# Fitting a minibinder to a fungal lipase

This site on a triacylglycerol lipase from Dikarya poses a problem of mixed chemistry. Aromatic and aliphatic side chains lie among arginines, a lysine and a glutamate, so a binder must cover greasy surface without stranding charged groups.

Target sequence: MATKMAPVLAISIENQSRFDEMYAPLLTVIKSKTEFQQTEDATSALRLLSQRPPPSTVLITDQALTLPENAAVWTAVLNYVAGGGTVVIMGFFSSFVLPDNIKPFFTRAGLPWARGTYQRTTLTINKAAAAAAGVNIQKLPQNYSQKALFVSNVAAEDMLYRTDDNSVLESRVFAPESAHVPGETAVALAKVGAGRIGYVGDVNAEDGSHAVVLAICGLL

Starting binder, 68 residues: MTLEELAERLKKISAEEITKEELLELLEQLDGYFGMPGFSAVERMLEDDIIDVKEAIKLMKGIVKFYE

Backbone model:
Amino acid sequence: MATKMAPVLAISIENQSRFDEMYAPLLTVIKSKTEFQQTEDATSALRLLSQRPPPSTVLITDQALTLPENAAVWTAVLNYVAGGGTVVIMGFFSSFVLPDNIKPFFTRAGLPWARGTYQRTTLTINKAAAAAAGVNIQKLPQNYSQKALFVSNVAAEDMLYRTDDNSVLESRVFAPESAHVPGETAVALAKVGAGRIGYVGDVNAEDGSHAVVLAICGLL
Amino acid sequence: MTLEELAERLKKISAEEITKEELLELLEQLDGYFGMPGFSAVERMLEDDIIDVKEAIKLMKGIVKFYE
């Protein structure tokens, strides 16, 4: 009897239907390659996080886990990560999180990440960080443009993509200027305990960000 | 423009009179002026018809109040 492969679990407590529509291209690819589970309530999230075998990857698709009423769910995700799980903070999180909730949220994970710059610019892959994190870069874009809320206080080795001296502010309103922000990124992936925590701050569901999420999931 | 002035402007927008195109143009201007990530998400959802003008205005009001 074939062993069932562990699913990808999306925790979509806020705005699931809007997330599903906006991120349909990503979700279609995930569903084509593995079992996909999704929940929009805390009780189901706790149950699914405790399943055996545990999910192969957990996607946090919005800001709901930063709220006090969902603190138990965030604790359960962190226990899953401590056991070797991978979680990616993505989707509507960066769009709708209260900025003052960002640092406390990541502090509970043992990470120093805080609110960073909000801008559109082109970021370039950090091949050394990808290799260290076990991310296959073969199908990842060398660089891509995204409008994103960055996280600050990110160690260089945890930046899967980063700005550099060639990064320029891409705006229809403001003139181009340097967008390089040392210590910040829109795309982070850190080892936490036996597992990994990722952040994708893209607010526009860019194709490049879909590729990043898929690569972290091992599905690209 | 101040955040208070934006909030007052949003209260005066008629969902029955403003077109989708006019609201998308406003969202683009406000994004550059206020730097609120939620406006980009609203713009994208409105552009793709995931939400309508009435829902977009409601979300914008909520975003502004969040930052007051």

All complexes here are modelled, and all binding outcomes are predictions drawn from them. Each trial makes substitutions in the best binder so far, called the reference, and is compared with it.

## Helix 3 and its flanks

Trial 1 changes methionine 36 to aspartate, arginine 44 to lysine and isoleucine 51 to valine, and is predicted to be tolerated, ranking about level. Lys44 still lies against the target's Met22 but lacks arginine's hydrogen bond to the Asn204 backbone, suggesting that this bond is dispensable. The starting design remains the reference.

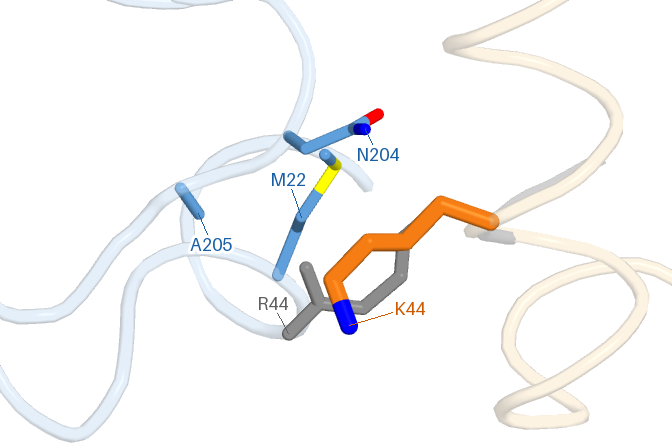
Arginine 44 to lysine near target Met22 and Asn204, with the old side chain gray, the new one orange and target residues blue. Each close-up shows one of several predicted models, with close polar atoms joined by dashes; the discussion ignores those that don't recur across predictions.

Trial 2, with serine 40 to valine, isoleucine 63 to glutamate and tyrosine 67 to leucine, ranks worse. Val40 cannot make serine's hydrogen bond to the target's Tyr118, and Glu63 puts a charge against target Phe96, plausibly at a cost in desolvation. Leu67 keeps the contact with target Pro99.

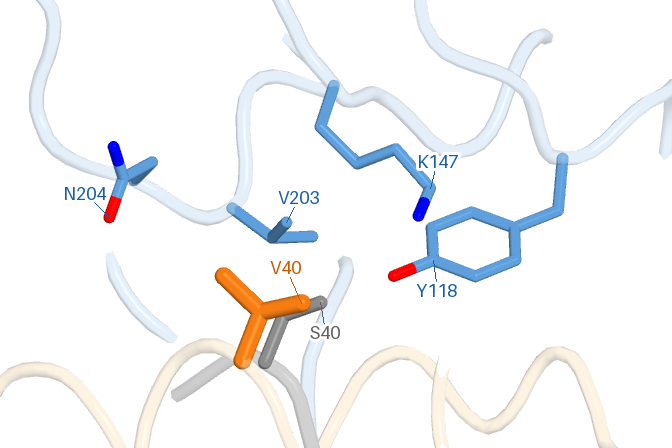
Serine 40 to valine beside target Tyr118, Val203 and Asn204.

In trial 3, glutamate 28 to aspartate, serine 40 to alanine and phenylalanine 66 to arginine send computed binding up. Asp28 keeps the salt bridge to the target's Arg172, while Arg66 retains contact with Leu98 and adds a hydrogen bond to the Phe96 backbone. Ala40 gives up the bond to Tyr118, so that loss alone probably does not explain trial 2. This becomes the reference.

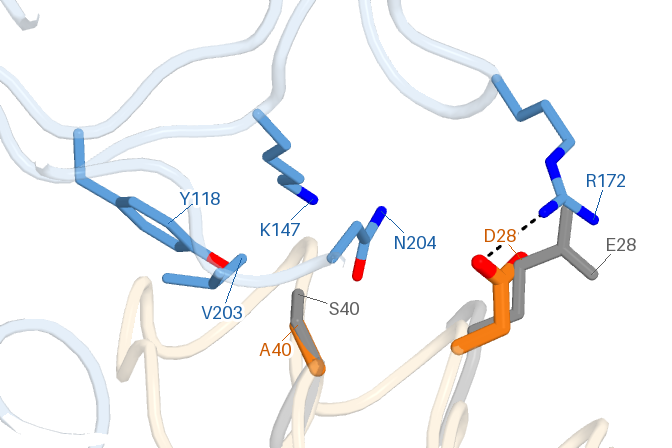
Serine 40 to alanine and glutamate 28 to aspartate, with target Tyr118, Arg172 and Val203.

Trial 4 takes aspartate 31 to glutamine, glycine 35 to isoleucine and proline 37 to valine, and ranks far worse. No reliable complex emerges. In the reference, Asp31 bonds to the target's Tyr118 and pairs with Lys147, while Pro37 rests on Ser95 and Tyr118. Losing the charge, losing the ring or crowding the glycine's loop could each be responsible.

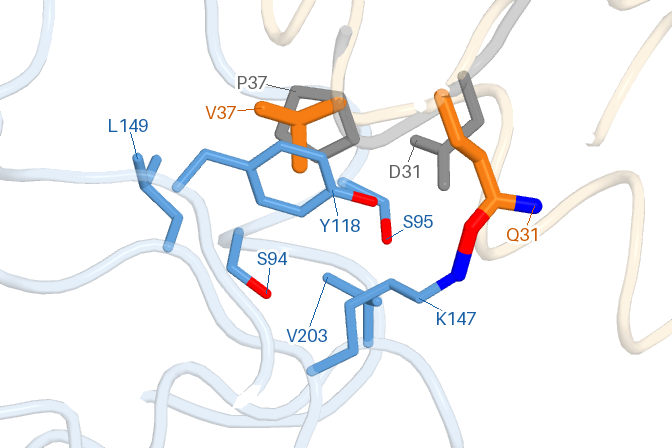
Proline 37 to valine and aspartate 31 to glutamine near target Ser95, Tyr118 and Lys147.

## Around the target's Met22 and Arg172

Glycine 32 to phenylalanine, arginine 44 to phenylalanine and isoleucine 51 to tryptophan, in trial 5, are predicted to be severely damaging. Each ring finds a target partner: Phe32 meets Val173 and Phe174, Phe44 meets Met22, and Trp51 meets Arg18 and Glu21. But the binder's Ala41 leaves Phe96 and its Met45 leaves Arg18 and Phe92, as though the added bulk unseats helix 3.

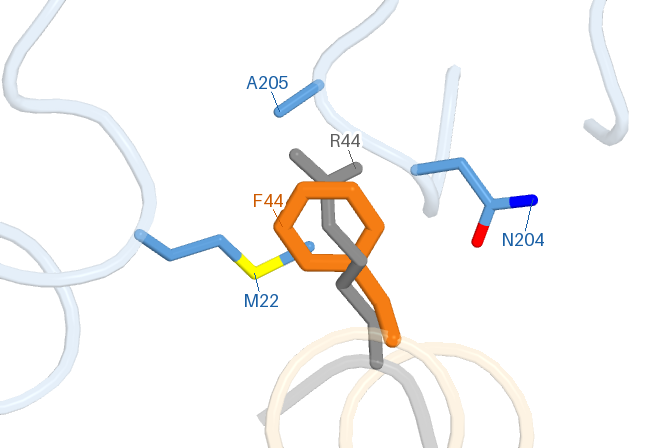
Arginine 44 to phenylalanine beside target Met22 and Asn204.

Trial 6 pairs methionine 45 to leucine with leucine 59 to methionine, and ranks better. Leu45 adds the target's Met22 to its contacts with Arg18 and Phe92, and Met59 now reaches Phe96 as well as Arg18. Fuller hydrophobic packing may outweigh the loss of the binder's Arg66 hydrogen bond. Both substitutions are carried forward.

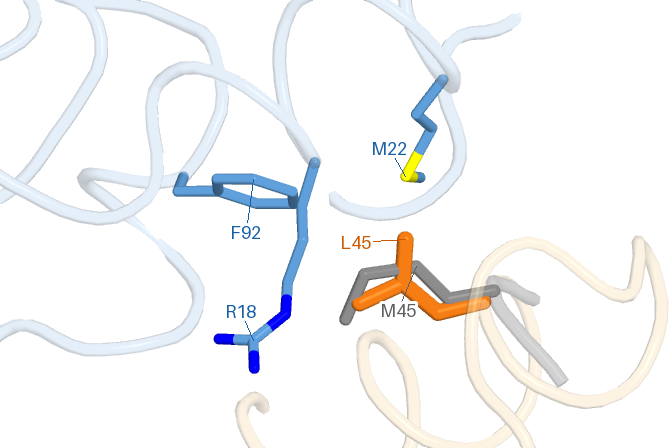
Methionine 45 to leucine among target Arg18, Met22 and Phe92.

Computed binding goes up in trial 7, with aspartate 28 to glutamine, glycine 32 to alanine and arginine 44 to lysine. Gln28 hydrogen bonds to the target's Arg172 and lies along it, while the binder's Glu43 takes over the salt bridge. Ala32 adds a methyl against Val173 and may steady helix 2, and Lys44 stays on Met22. The credit cannot be divided, and all three enter the reference.

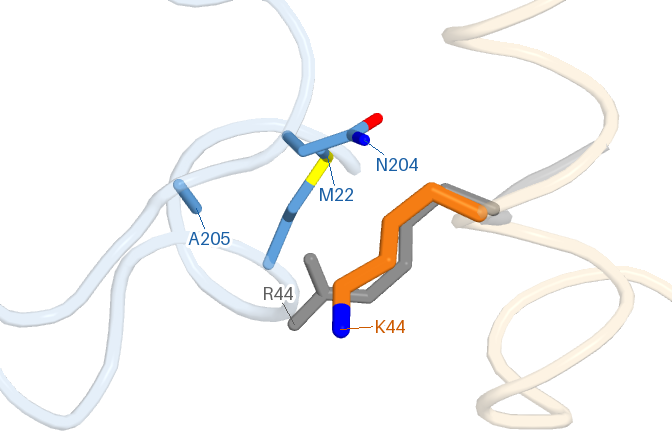
Arginine 44 to lysine beside target Met22 and Asn204.

## The Phe92 and Phe96 patch and its borders

Trial 8 combines isoleucine 13 to valine, glutamine 28 to aspartate and alanine 41 to valine, and ranks far worse. Residue 13 makes no lasting target contact, and Asp28 restores a salt bridge seen in earlier references. Val41 touches the target's Phe92 as well as Phe96, but the binder's Leu45 loses Phe92 and its Ile50 loses Met22.

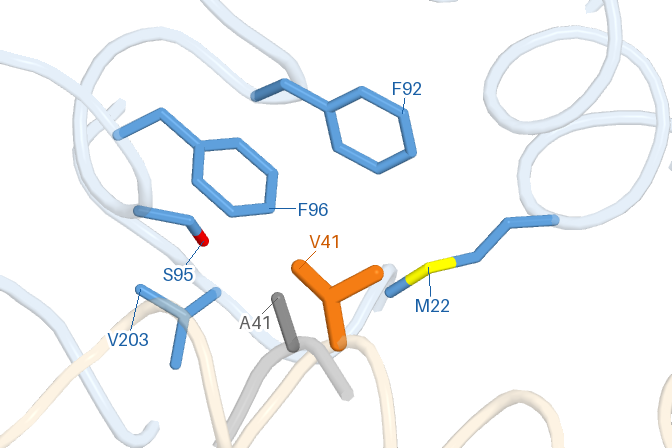
Alanine 41 to valine near target Met22, Phe92 and Phe96.

With glutamate 17 to asparagine and alanine 41 to valine, trial 9 sends computed binding sharply down. Residue 17 is off the interface, which points to the valine. Again it reaches the target's Phe92, and the binder's Leu45 lifts from both Phe92 and Arg18.

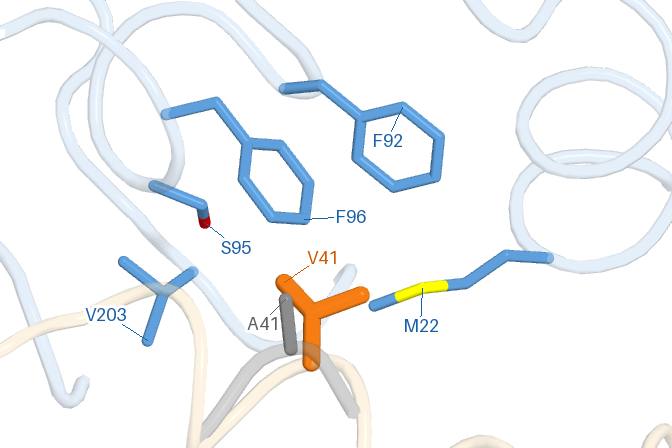
Alanine 41 to valine beside target Phe92, Ser95 and Phe96.

Trial 10 makes aspartate 31 to isoleucine, glutamate 43 to aspartate and leucine 45 to isoleucine, and is predicted to be very damaging. The modelling finds no convincing placement. Isoleucine cannot replace Asp31's polar bonds to the target's Tyr118 and Lys147, though a shorter acid at 43 or a branch near the backbone at 45 could also contribute.

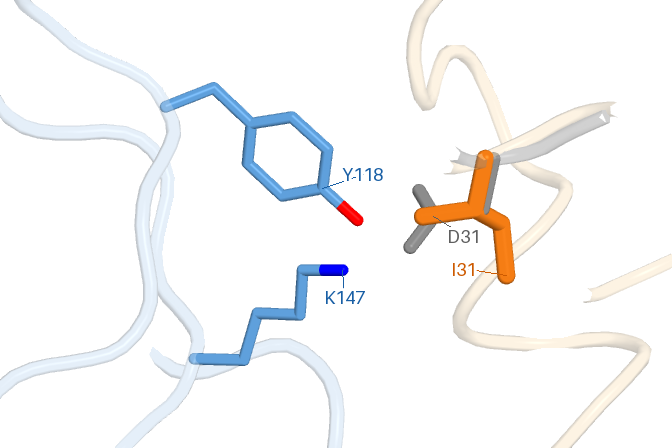
Aspartate 31 to isoleucine, laid onto the earlier design's pose, with target Tyr118 and Lys147.

In trial 11, alanine 41 to valine and isoleucine 51 to valine rank far worse. Val51 was part of a tolerated set in trial 1, whereas Val41 once more meets the target's Phe92 as the binder's Leu45 loses it. The repetition suggests that valine's rigid branch wedges apart the neighbouring packing.

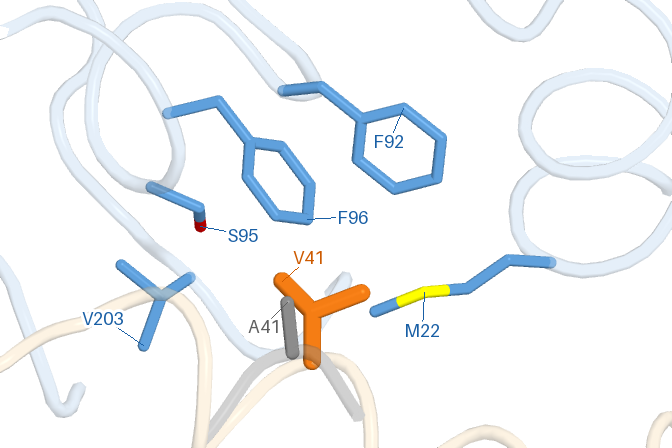
Alanine 41 to valine among target Phe92, Phe96 and Val203.

## The loops and helix ends

Trial 12 changes alanine 32 to valine and isoleucine 50 to methionine, and computed binding goes down. Val32 adds the target's Phe174 to its Val173 contact, and Met50 keeps isoleucine's partners, Glu21 and Met22. These contacts do not explain the decline.

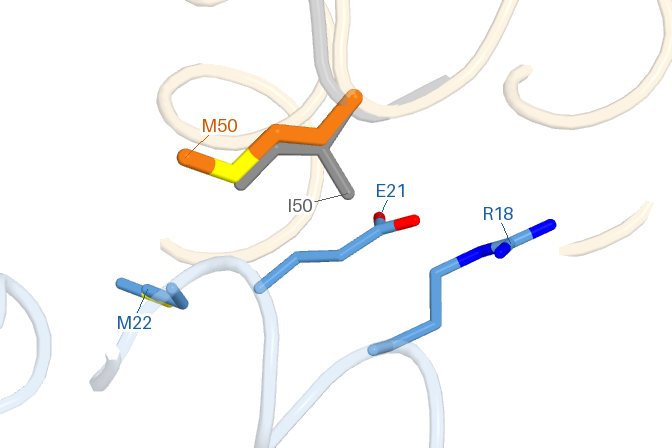
Isoleucine 50 to methionine near target Arg18, Glu21 and Met22.

Alanine 32 to serine, alanine 40 to lysine and lysine 44 to proline make trial 13 rank far worse. The binder's position becomes uncertain. Proline probably disrupts helix 3 where Lys44 met the target's Met22, and Lys40 brings a long, charged chain to a spot where alanine only grazed Tyr118 and Val203.

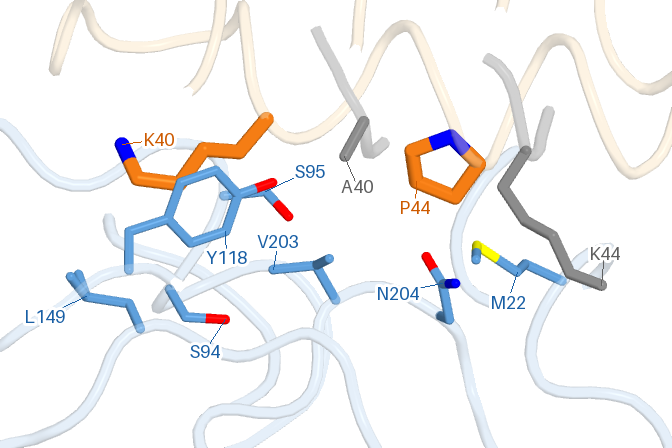
Alanine 40 to lysine and lysine 44 to proline near target Met22, Tyr118 and Val203.

Trial 14, comprising methionine 36 to phenylalanine, proline 37 to aspartate and glutamate 43 to aspartate, is predicted to be strongly damaging. There is no dependable complex to inspect. A carboxylate seems a poor replacement for the proline ring against the target's Ser95 and Tyr118, but Asp43 may also fall short of Arg172.

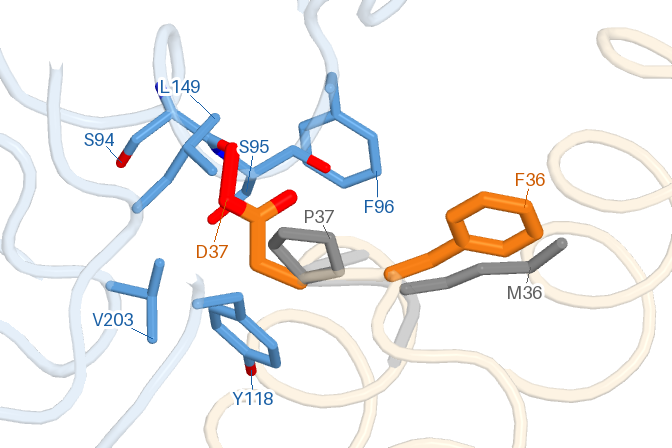
Proline 37 to aspartate and methionine 36 to phenylalanine near target Ser95 and Tyr118.

For trial 15, isoleucine 51 to tryptophan and tyrosine 67 to methionine bring computed binding steeply down. Met67 abandons the target's Leu98 and Pro99, which the tyrosine covered. Trp51 settles against Arg18, while the binder's Met59 leaves that residue and its Glu43 loses Arg172. Either substitution could be at fault.

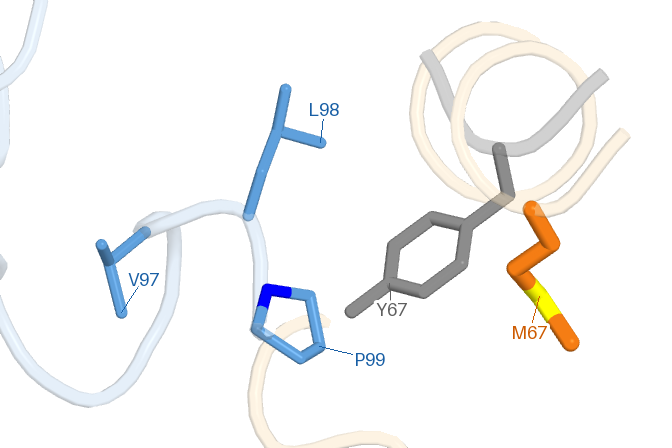
Tyrosine 67 to methionine beside target Leu98 and Pro99.

## The face toward the target's Arg18 and Met22

Trial 16 introduces alanine 41 to phenylalanine, leucine 45 to tyrosine and isoleucine 50 to valine, and ranks far worse. No trustworthy binding mode results. Rings on successive helical turns probably overfill the space where Ala41 and Leu45 met the target's Phe96 and Phe92.

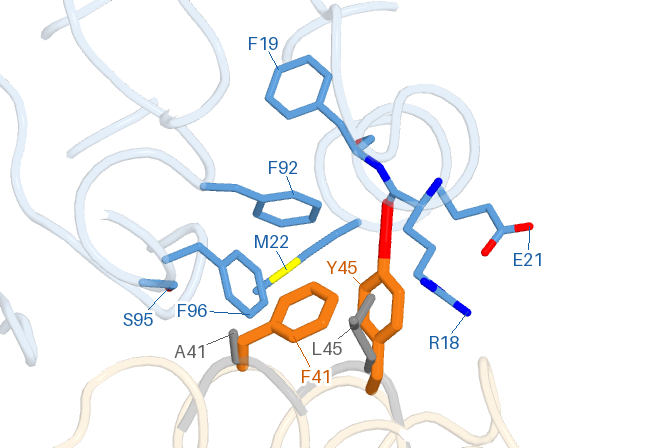
Leucine 45 to tyrosine and alanine 41 to phenylalanine among target Arg18, Met22, Phe92 and Phe96.

Isoleucine 50 to threonine and glutamate 55 to alanine, in trial 17, are predicted to be damaging. The smaller, polar Thr50 keeps the target's Glu21 but loses Met22, and Ala55 forfeits the salt bridge to Arg18. Both losses may matter.

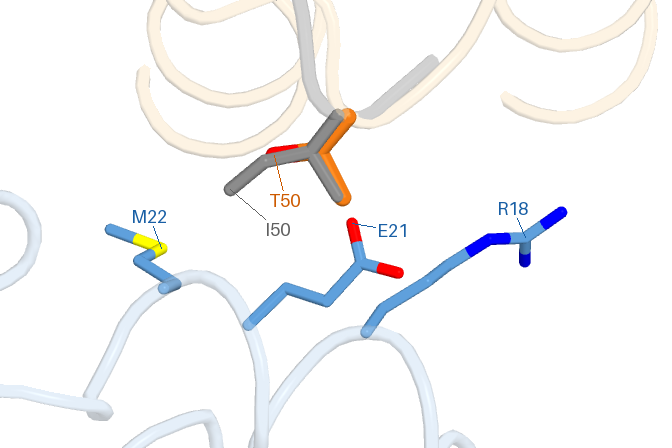
Isoleucine 50 to threonine near target Arg18, Glu21 and Met22.

Trial 18 changes alanine 41 to arginine and lysine 44 to arginine, and ranks worse. Arg41 reaches deep into the target, hydrogen bonding to Tyr23, Ser95 and the backbones of Gly91, Asp202 and Val203, while Arg44 regains the Asn204 backbone. Yet the binder's Leu45 again loses Phe92. Flexibility may let arginine fit more easily than valine, but its bonds apparently do not repay the buried charge and disturbed packing.

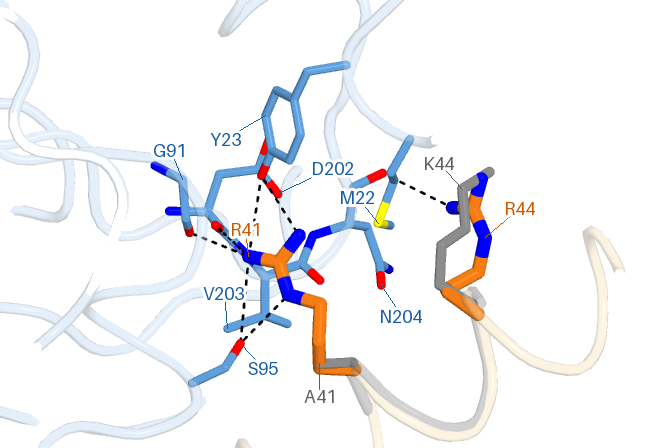
Alanine 41 to arginine and lysine 44 to arginine with target Tyr23, Ser95, Asp202 and Asn204.

## The whole interface

The best design comes from trial 7. It ranks far better than the start and has a confidently predicted interface, carrying Gln28, Ala32, Ala40, Lys44, Leu45, Met59 and Arg66.

Final binder: MTLEELAERLKKISAEEITKEELLELLQQLDAYFGMPGFAAVEKLLEDDIIDVKEAIKMMKGIVKRYE

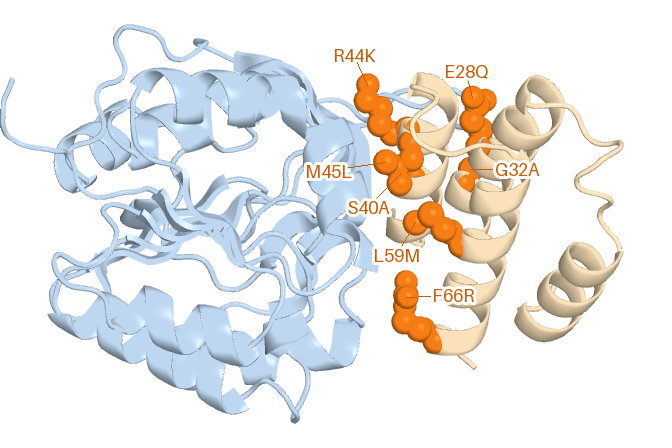
The final complex, with the target pale blue, the binder pale orange and side chains that differ from the start as orange spheres.

The predictions favor a closely seated helix 3. On the binder, that means Pro37 against the target's Ser95 and Tyr118, Gly38 bonding backbone to backbone with Ser95, alanine at 40 and 41, and Leu45 spanning Arg18, Met22 and Phe92. Around this centre, the binder's Ala32, Ile50, Ile63 and Tyr67 cover the target's Val173, Met22, Phe96 and Pro99, respectively, while Lys44 and Met59 lay flexible chains on Met22 and Arg18.

The target's positive charges appear to want acidic partners: Asp31 for Lys147, Glu55 for Arg18 and Glu43 for Arg172, supported by Gln28. Since substitutions came in groups, these individual preferences are inferences.

The clearest thing to avoid is enlarging binder position 41, especially to valine. Sets that remove Asp31 or Pro37, shorten Glu43, enlarge Ala32 or place tryptophan at 51 also rank worse. Above all, the predictions disfavor new contacts that come at the price of pulling residue 45 off the target's Phe92.